# Fitting a minibinder to a MaoC family dehydratase

The site on this alphaproteobacterial MaoC family dehydratase posed a mixed chemical problem. A strand edge offered backbone hydrogen bonds, while the neighbouring helices presented hydrophobic side chains interspersed with charges. All structures and binding outcomes here were computational predictions, and none came from an assay.

Target sequence: MELRSDVPKIWNYAAFEEGQDLGTSMLSIDDAKLRLWAAIFDRPYCAAKRQPSNSLLISVMMEAYLFVAQPRPPGNIHAGQKLHLSGRAPRMDEALIVTTRVTKKEERKGRKWLTFESRIVSGGDALLTGEILTIWAE

Starting 76-residue minibinder: DDDDWYDLDDLLKDPSPESREIFIAIVIGQASPLGKSSKDIDDVAERVKKNYPLDDDLKEALDKAFKRLKDAIFGQ

A model of the two together, with the target as the first chain:
Amino acid sequence: MELRSDVPKIWNYAAFEEGQDLGTSMLSIDDAKLRLWAAIFDRPYCAAKRQPSNSLLISVMMEAYLFVAQPRPPGNIHAGQKLHLSGRAPRMDEALIVTTRVTKKEERKGRKWLTFESRIVSGGDALLTGEILTIWAE
Amino acid sequence: DDDDWYDLDDLLKDPSPESREIFIAIVIGQASPLGKSSKDIDDVAERVKKNYPLDDDLKEALDKAFKRLKDAIFGQ
Repeated sequence: MELRSDVPKIWNYAAFEEGQDLGTSMLSIDDAKLRLWAAIFDRPYCAAKRQPSNSLLISVMMEAYLFVAQPRPPGNIHAGQKLHLSGRAPRMDEALIVTTRVTKKEERKGRKWLTFESRIVSGGDALLTGEILTIWAE
Repeated sequence: DDDDWYDLDDLLKDPSPESREIFIAIVIGQASPLGKSSKDIDDVAERVKKNYPLDDDLKEALDKAFKRLKDAIFGQ
């Protein structure tokens, strides 16, 4: 009986499988993230009404996406992005469970395409689903 | 189930403040795991400017956002 390791030394194109679950991260939007986001966009920080924006939630998704499948070869291309926001606003300090998986693996016209899906769920509510289209260098 | 859908190609064509913020959020999120140094953040910003068809307004917004990010992390 043959056993496989699911964690390659480097995530080149060949290491991925369509349908593969790449892992789950738990992140949260704390006061530091909220202050940083206000600073990035030159907005006043409002201590009395601390409401994380959907854009900050999107940034958290991208951060979690890049925490999995590491290390990656240099030269990968972020070729496309689709985002679906459920309409349920993110809350301060809630546990954001971000799961990333490979949804499509396809070679076409000499390019190595990988599509990933990252989903953020909190307390049973889906908040954000992102489709991330890439061209893999190796 | 289709309340708020965004597509990168549309974000780059739409000059709305919302579209710009979403694009910048996507890019900043990619810089965050690499933000161990000011140089690493600068490298991400330069790659984005070369790889995406940015109009002048979006490029300026991106430059400002990255400067503020670096100021918040490394400056005072």

Binder D4, Y6 and L8 paired their backbones with target L85, L83 and Q81. The binder's second helix lay across target W37, F41, I58, M62 and L66, and its fourth helix met target L36, A39, I40 and D42. Each step was built on, and compared with, the working design, meaning the best design so far.

## Step 1: S32T and L69V

S32T with L69V gave a predicted loss. In the binder's fourth helix, L69 had reached target L36 and I40, whereas the shorter valine reached only I40. Binder R68 also rearranged its contacts. Threonine at 32 merely grazed target E63, as serine had, so reduced hydrophobic coverage seemed the likelier cause.

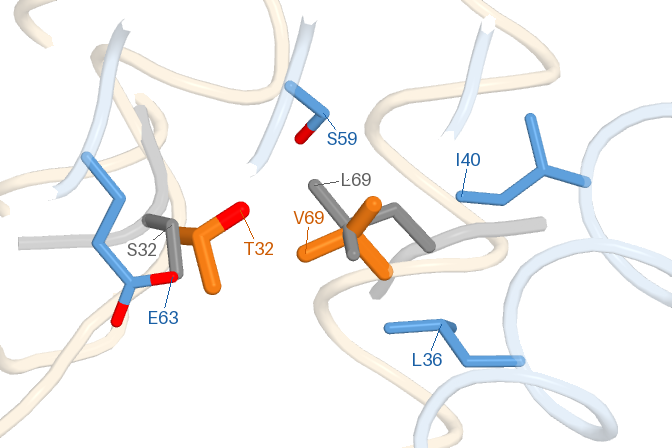
L69V and S32T near target L36, I40, S59 and E63, with old side chains gray, new ones orange and target residues blue. In every panel, a dashed line is a polar contact in that particular model; some don't hold up in repeat predictions, and the text doesn't count them.

## Step 2: L8N, L69F and A72L

A predicted loss followed L8N, L69F and A72L. Binder L8 had rested on target G80 and Q81, but the polar asparagine held no stable contact. Binder F69 gave up target L36, although L72 now reached L36 and A39. The binder shifted and lost its backbone bonds to target Q81, L83 and L85, which probably outweighed the new packing.

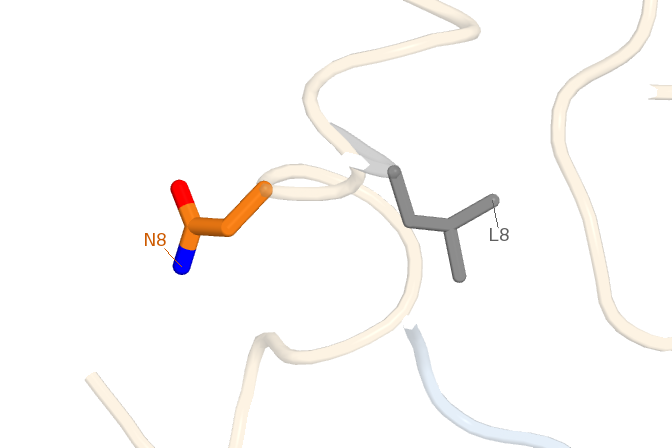
L8N, with the old binder laid onto the new pose and no target residue close enough to draw.

## Step 3: D4F, A65F and R68A

D4F, A65F and R68A produced a large predicted loss. Binder R68 had formed a salt bridge with target D42 and a hydrogen bond to the I40 backbone, and alanine could supply neither. Two hydrogen bonds to target H78 also disappeared. Binder F4 preserved the strand pairing and F65 covered target I40 and F41, apparently without compensating.

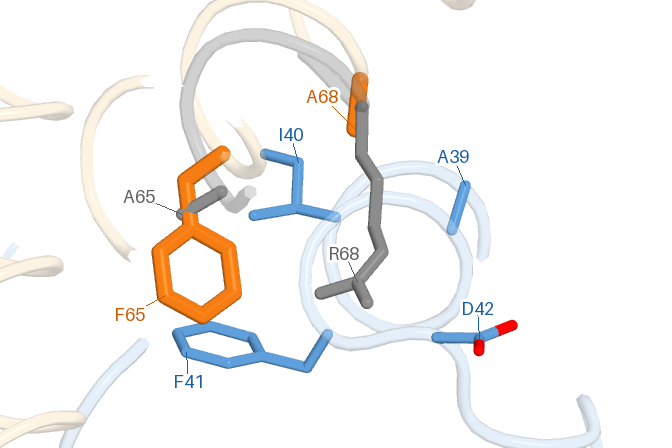
R68A and A65F beside target A39, I40, F41 and D42.

## Step 4: D1Y, D4N and D7E

D1Y, D4N and D7E left predicted binding about the same and were not kept. Binder position 1 still had no stable contact, N4 retained the backbone bond to target L85, and E7 leaned more fully on target K82. Backbone pairing needs no particular side chain, which may explain the tolerance at position 4.

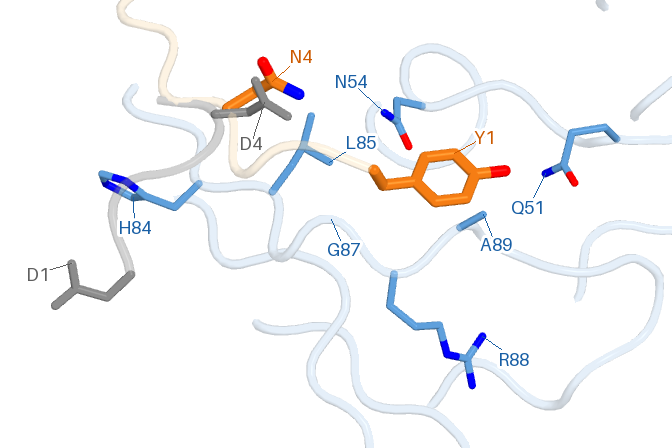
D4N and D1Y with nearby target residues, including N54, H84, L85 and G87.

## Step 5: A25G and Y52H

A25G with Y52H brought a predicted gain, and both entered the working design. In the binder's second helix, A25 had pressed against target W37, S55 and I58, whereas glycine only skimmed that surface. Binder H52, in a loop, kept tyrosine's hydrogen bond to the target H78 backbone but lost a second bond to that residue. Removing a methyl group may have eased a tight fit, but the contacts did not explain the gain, and neither mutation was tested alone.

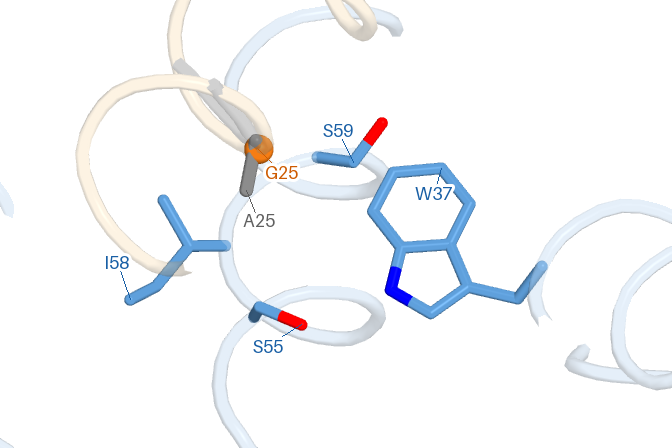
A25G facing target W37, S55, I58 and S59.

## Step 6: D3Y, I22R and Q30H

Combining D3Y, I22R and Q30H led to a large predicted loss. Binder positions 3 and 30 lost their hydrogen bonds to target H84 and H78, respectively. At 22, arginine replaced isoleucine against the hydrophobic target I58. Partly burying that charge could have been costly, though its share of the loss was unresolved.

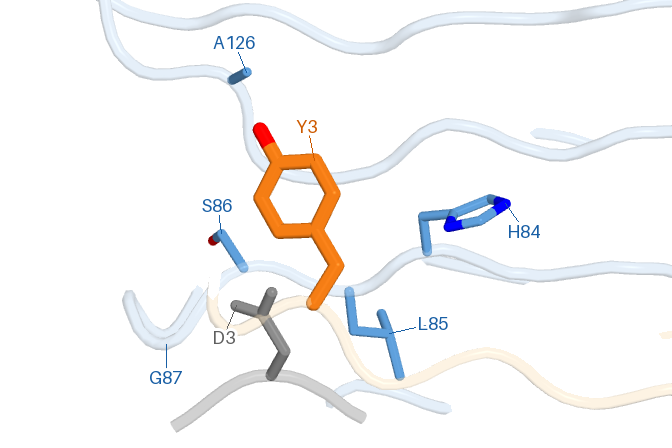
D3Y near target H84, L85, S86 and G87.

## Step 7: D3E, D4N and I22P

D3E, D4N and I22P resulted in a predicted loss. Binder E3 let go of target H84 and S86, while N4 stayed paired with L85. Proline at 22 made only glancing contact with target I58, and binder E21 lost its hold on target S55. Proline lacks the amide hydrogen used in helical bonding, so it may have disturbed the second helix.

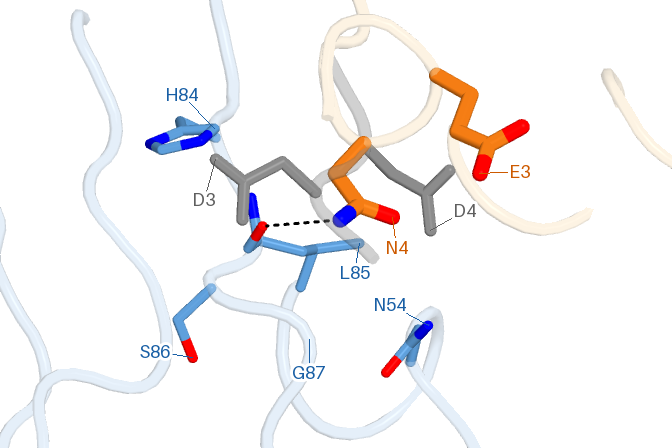
D4N and D3E alongside target N54, H84, L85 and S86.

## Step 8: E21R and R68L

With E21R and R68L, the outcome was a predicted loss. Binder E21 had formed a salt bridge with target R43 and a hydrogen bond with S55; arginine lost both and brought positive charge close to R43. Binder L68 still touched target A39 and I40 but could not bond to the I40 backbone. Either mutation could have contributed, as could the lost contacts of binder D3.

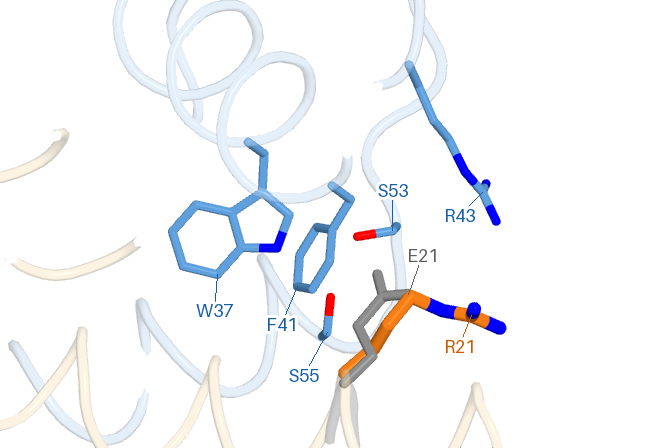
E21R among target W37, F41, R43 and S55.

## Step 9: E21D and I26F

E21D and I26F came with a large predicted loss. The shorter binder D21 kept the salt bridge to target R43 but no longer reached S55. Binder F26 stayed on target M62 while trading L83 for Q81. On the binder's strand, W5 gained contacts and D3 lost its own, suggesting that the bulky ring may have displaced nearby structure.

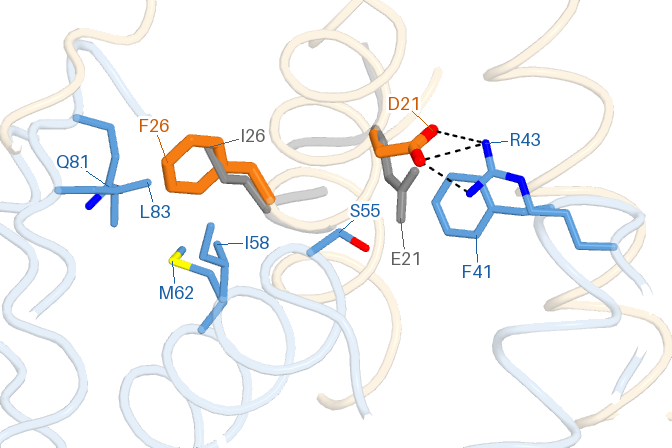
I26F and E21D with target R43, S55, M62, Q81 and L83.

## Step 10: E21R, Q30E and S32R

A large predicted loss accompanied E21R, Q30E and S32R. Binder R21 again faced the like charge of target R43. Binder E30 lost the hydrogen bond to target H78 and placed a carboxylate against M62 and L66, probably at a cost in hydration. Binder R32 gained a salt bridge with target E63 and contact with L36, without rescuing the combination.

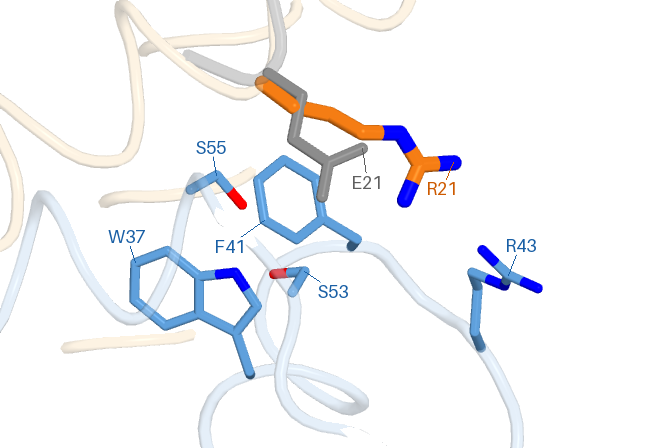
E21R beside target F41, R43, S53 and S55.

## Step 11: E21K, I28V and A65I

Predicted binding was essentially unchanged by E21K, I28V and A65I, so the working design stood. Binder K21 replaced the salt bridge to target R43 with a like-charge pairing. Meanwhile, binder V28 added target I40 to its W37 contact, and I65 covered I40 and F41 where alanine had hardly reached. Either this packing offset the charge reversal, or the salt bridge mattered less than steps 8 and 10 suggested.

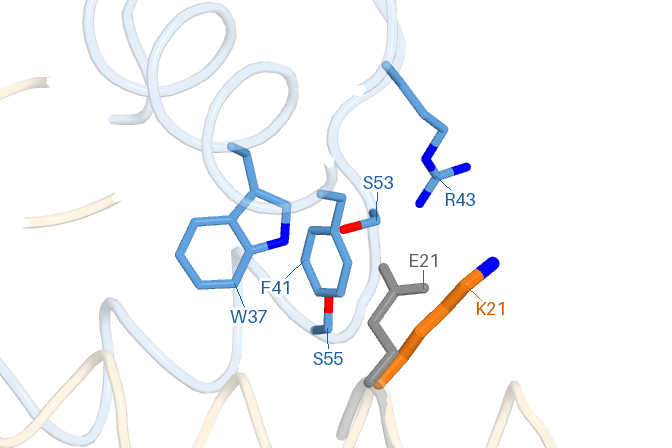
E21K near target W37, F41, R43 and S55.

## Step 12: A65L and R68H

A65L with R68H gave a large predicted loss. Both binder positions had faced target I40, with R68 bonding to its backbone. The variant could not be placed reliably on the target, so its contacts offered no explanation. Removal of R68 was a plausible cause, although leucine at 65 might also have fitted poorly.

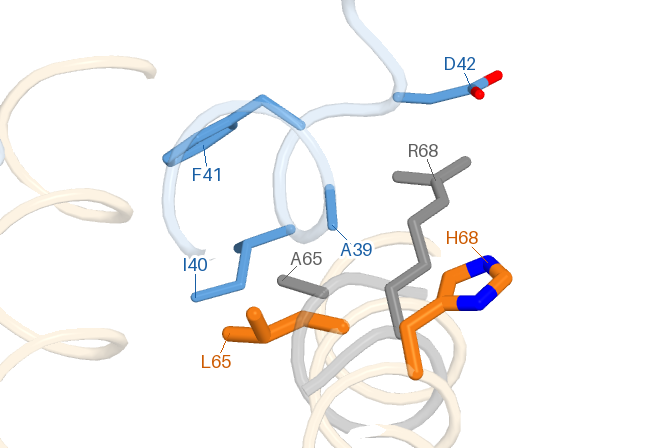
R68H and A65L, with the variant laid onto the earlier design's pose beside target A39, I40, F41 and D42.

## Step 13: R68E, L69P and A72P

R68E, L69P and A72P together caused a large predicted loss. None of these binder positions kept a stable contact, the binder shifted, and its D4 lost the backbone bond to target L85. Two prolines probably disrupted the fourth helix, and glutamate was a poor electrostatic match for target D42.

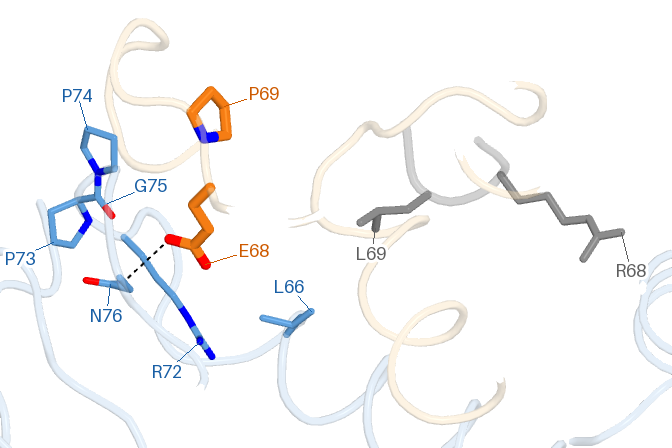
R68E and L69P, with the old binder laid onto the new pose near target L66, R72, P73 and P74.

## Step 14: D4K, Q30M and S32L

D4K, Q30M and S32L yielded a predicted gain and were carried into the working design. Binder M30 stayed on target M62 and L66 and exchanged glutamine's hydrogen bond to H78 for packing against it. Binder L32 settled against target E63, P33 gained contact with L66, and K4 kept the strand pairing. A flexible, nonpolar methionine plausibly suited this largely hydrophobic patch, but no mutation's contribution was isolated.

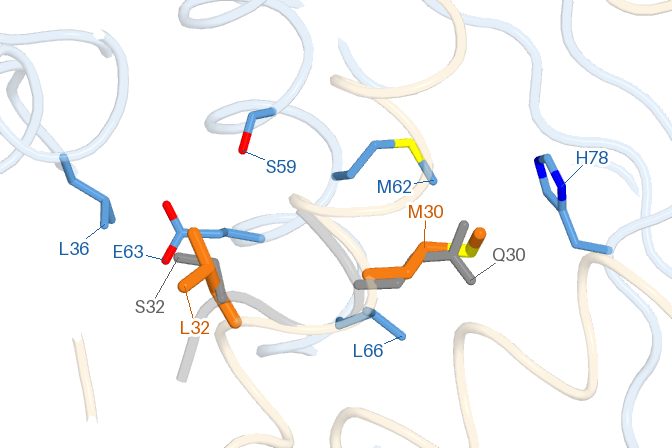
Q30M and S32L with target L36, M62, E63, L66 and H78.

## Step 15: D1N, D3P and I22V

D1N, D3P and I22V made no appreciable difference to predicted binding and were set aside. The previously unengaged binder position 1 gained a backbone bond to target G87, while P3 kept S86 but lost H84. Binder V22 retained target I58 and gave up N54 and S55. These changes may have balanced out.

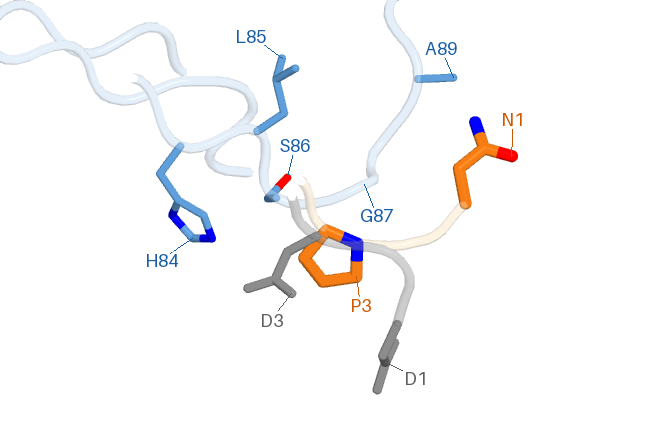
D3P and D1N along target H84, L85, S86 and G87.

## Step 16: D3P, W5H and I22V

After D3P, W5H and I22V, predicted binding stayed about level, and the working design was retained. Binder position 3 lost its hydrogen bond to target H84, but H5 supplied one where tryptophan had only packed. Binder V22 again held target I58 alone, suggesting that a smaller hydrophobic residue sufficed there.

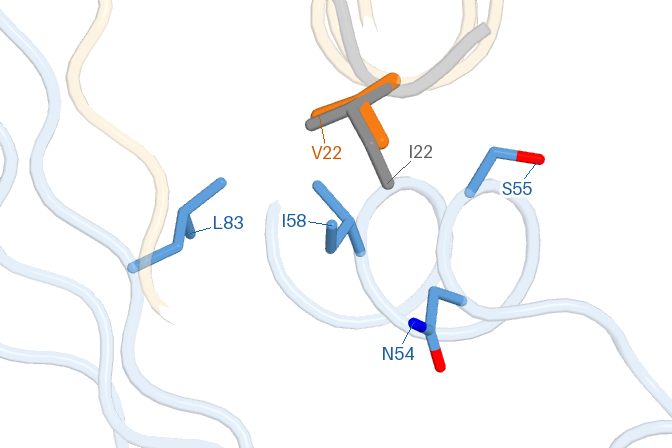
I22V near target N54, S55, I58 and L83.

## The resulting design

The best design overall came from step 14 and carried D4K, A25G, Q30M, S32L and Y52H. It showed a predicted gain over the start, with a confidently modelled interface.

Final sequence: DDDKWYDLDDLLKDPSPESREIFIGIVIGMALPLGKSSKDIDDVAERVKKNHPLDDDLKEALDKAFKRLKDAIFGQ

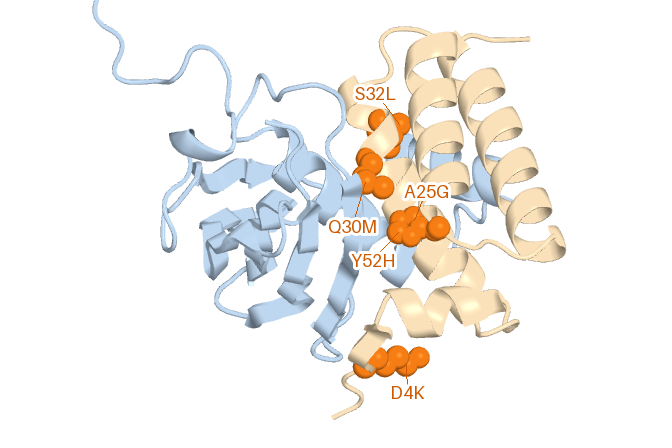
The whole final complex, with the target pale blue, the binder pale orange and side chains that differ from the start as orange spheres.

## What this target wants from a binder

The predictions favored backbone pairing from binder positions 4, 6 and 8 to target L85, L83 and Q81. Position 4 accepted varied side chains, while Y6 and L8 added hydrophobic packing.

In the binder's second helix, they favored aliphatic residues at 22, 26 and 28, against target I58, M62 and W37. Glycine at 25 was favored together with histidine at 52, and nonpolar M30 and L32 together with K4. Binder E21 complemented target R43 and S55, although lysine was tolerated alongside added packing. In the fourth helix, the preferred residues were R68, bonding to the target I40 backbone near D42, and L69, covering target L36 and I40. Every variant replacing either showed a predicted loss, always in company with other mutations.

The predictions argued against prolines in the contacting helices, charges at binder positions 22 and 30, a polar residue at 8 and a bulky ring at 26. Each of these cautions was inferred from combined mutations, and extra contacts alone did not ensure a predicted gain.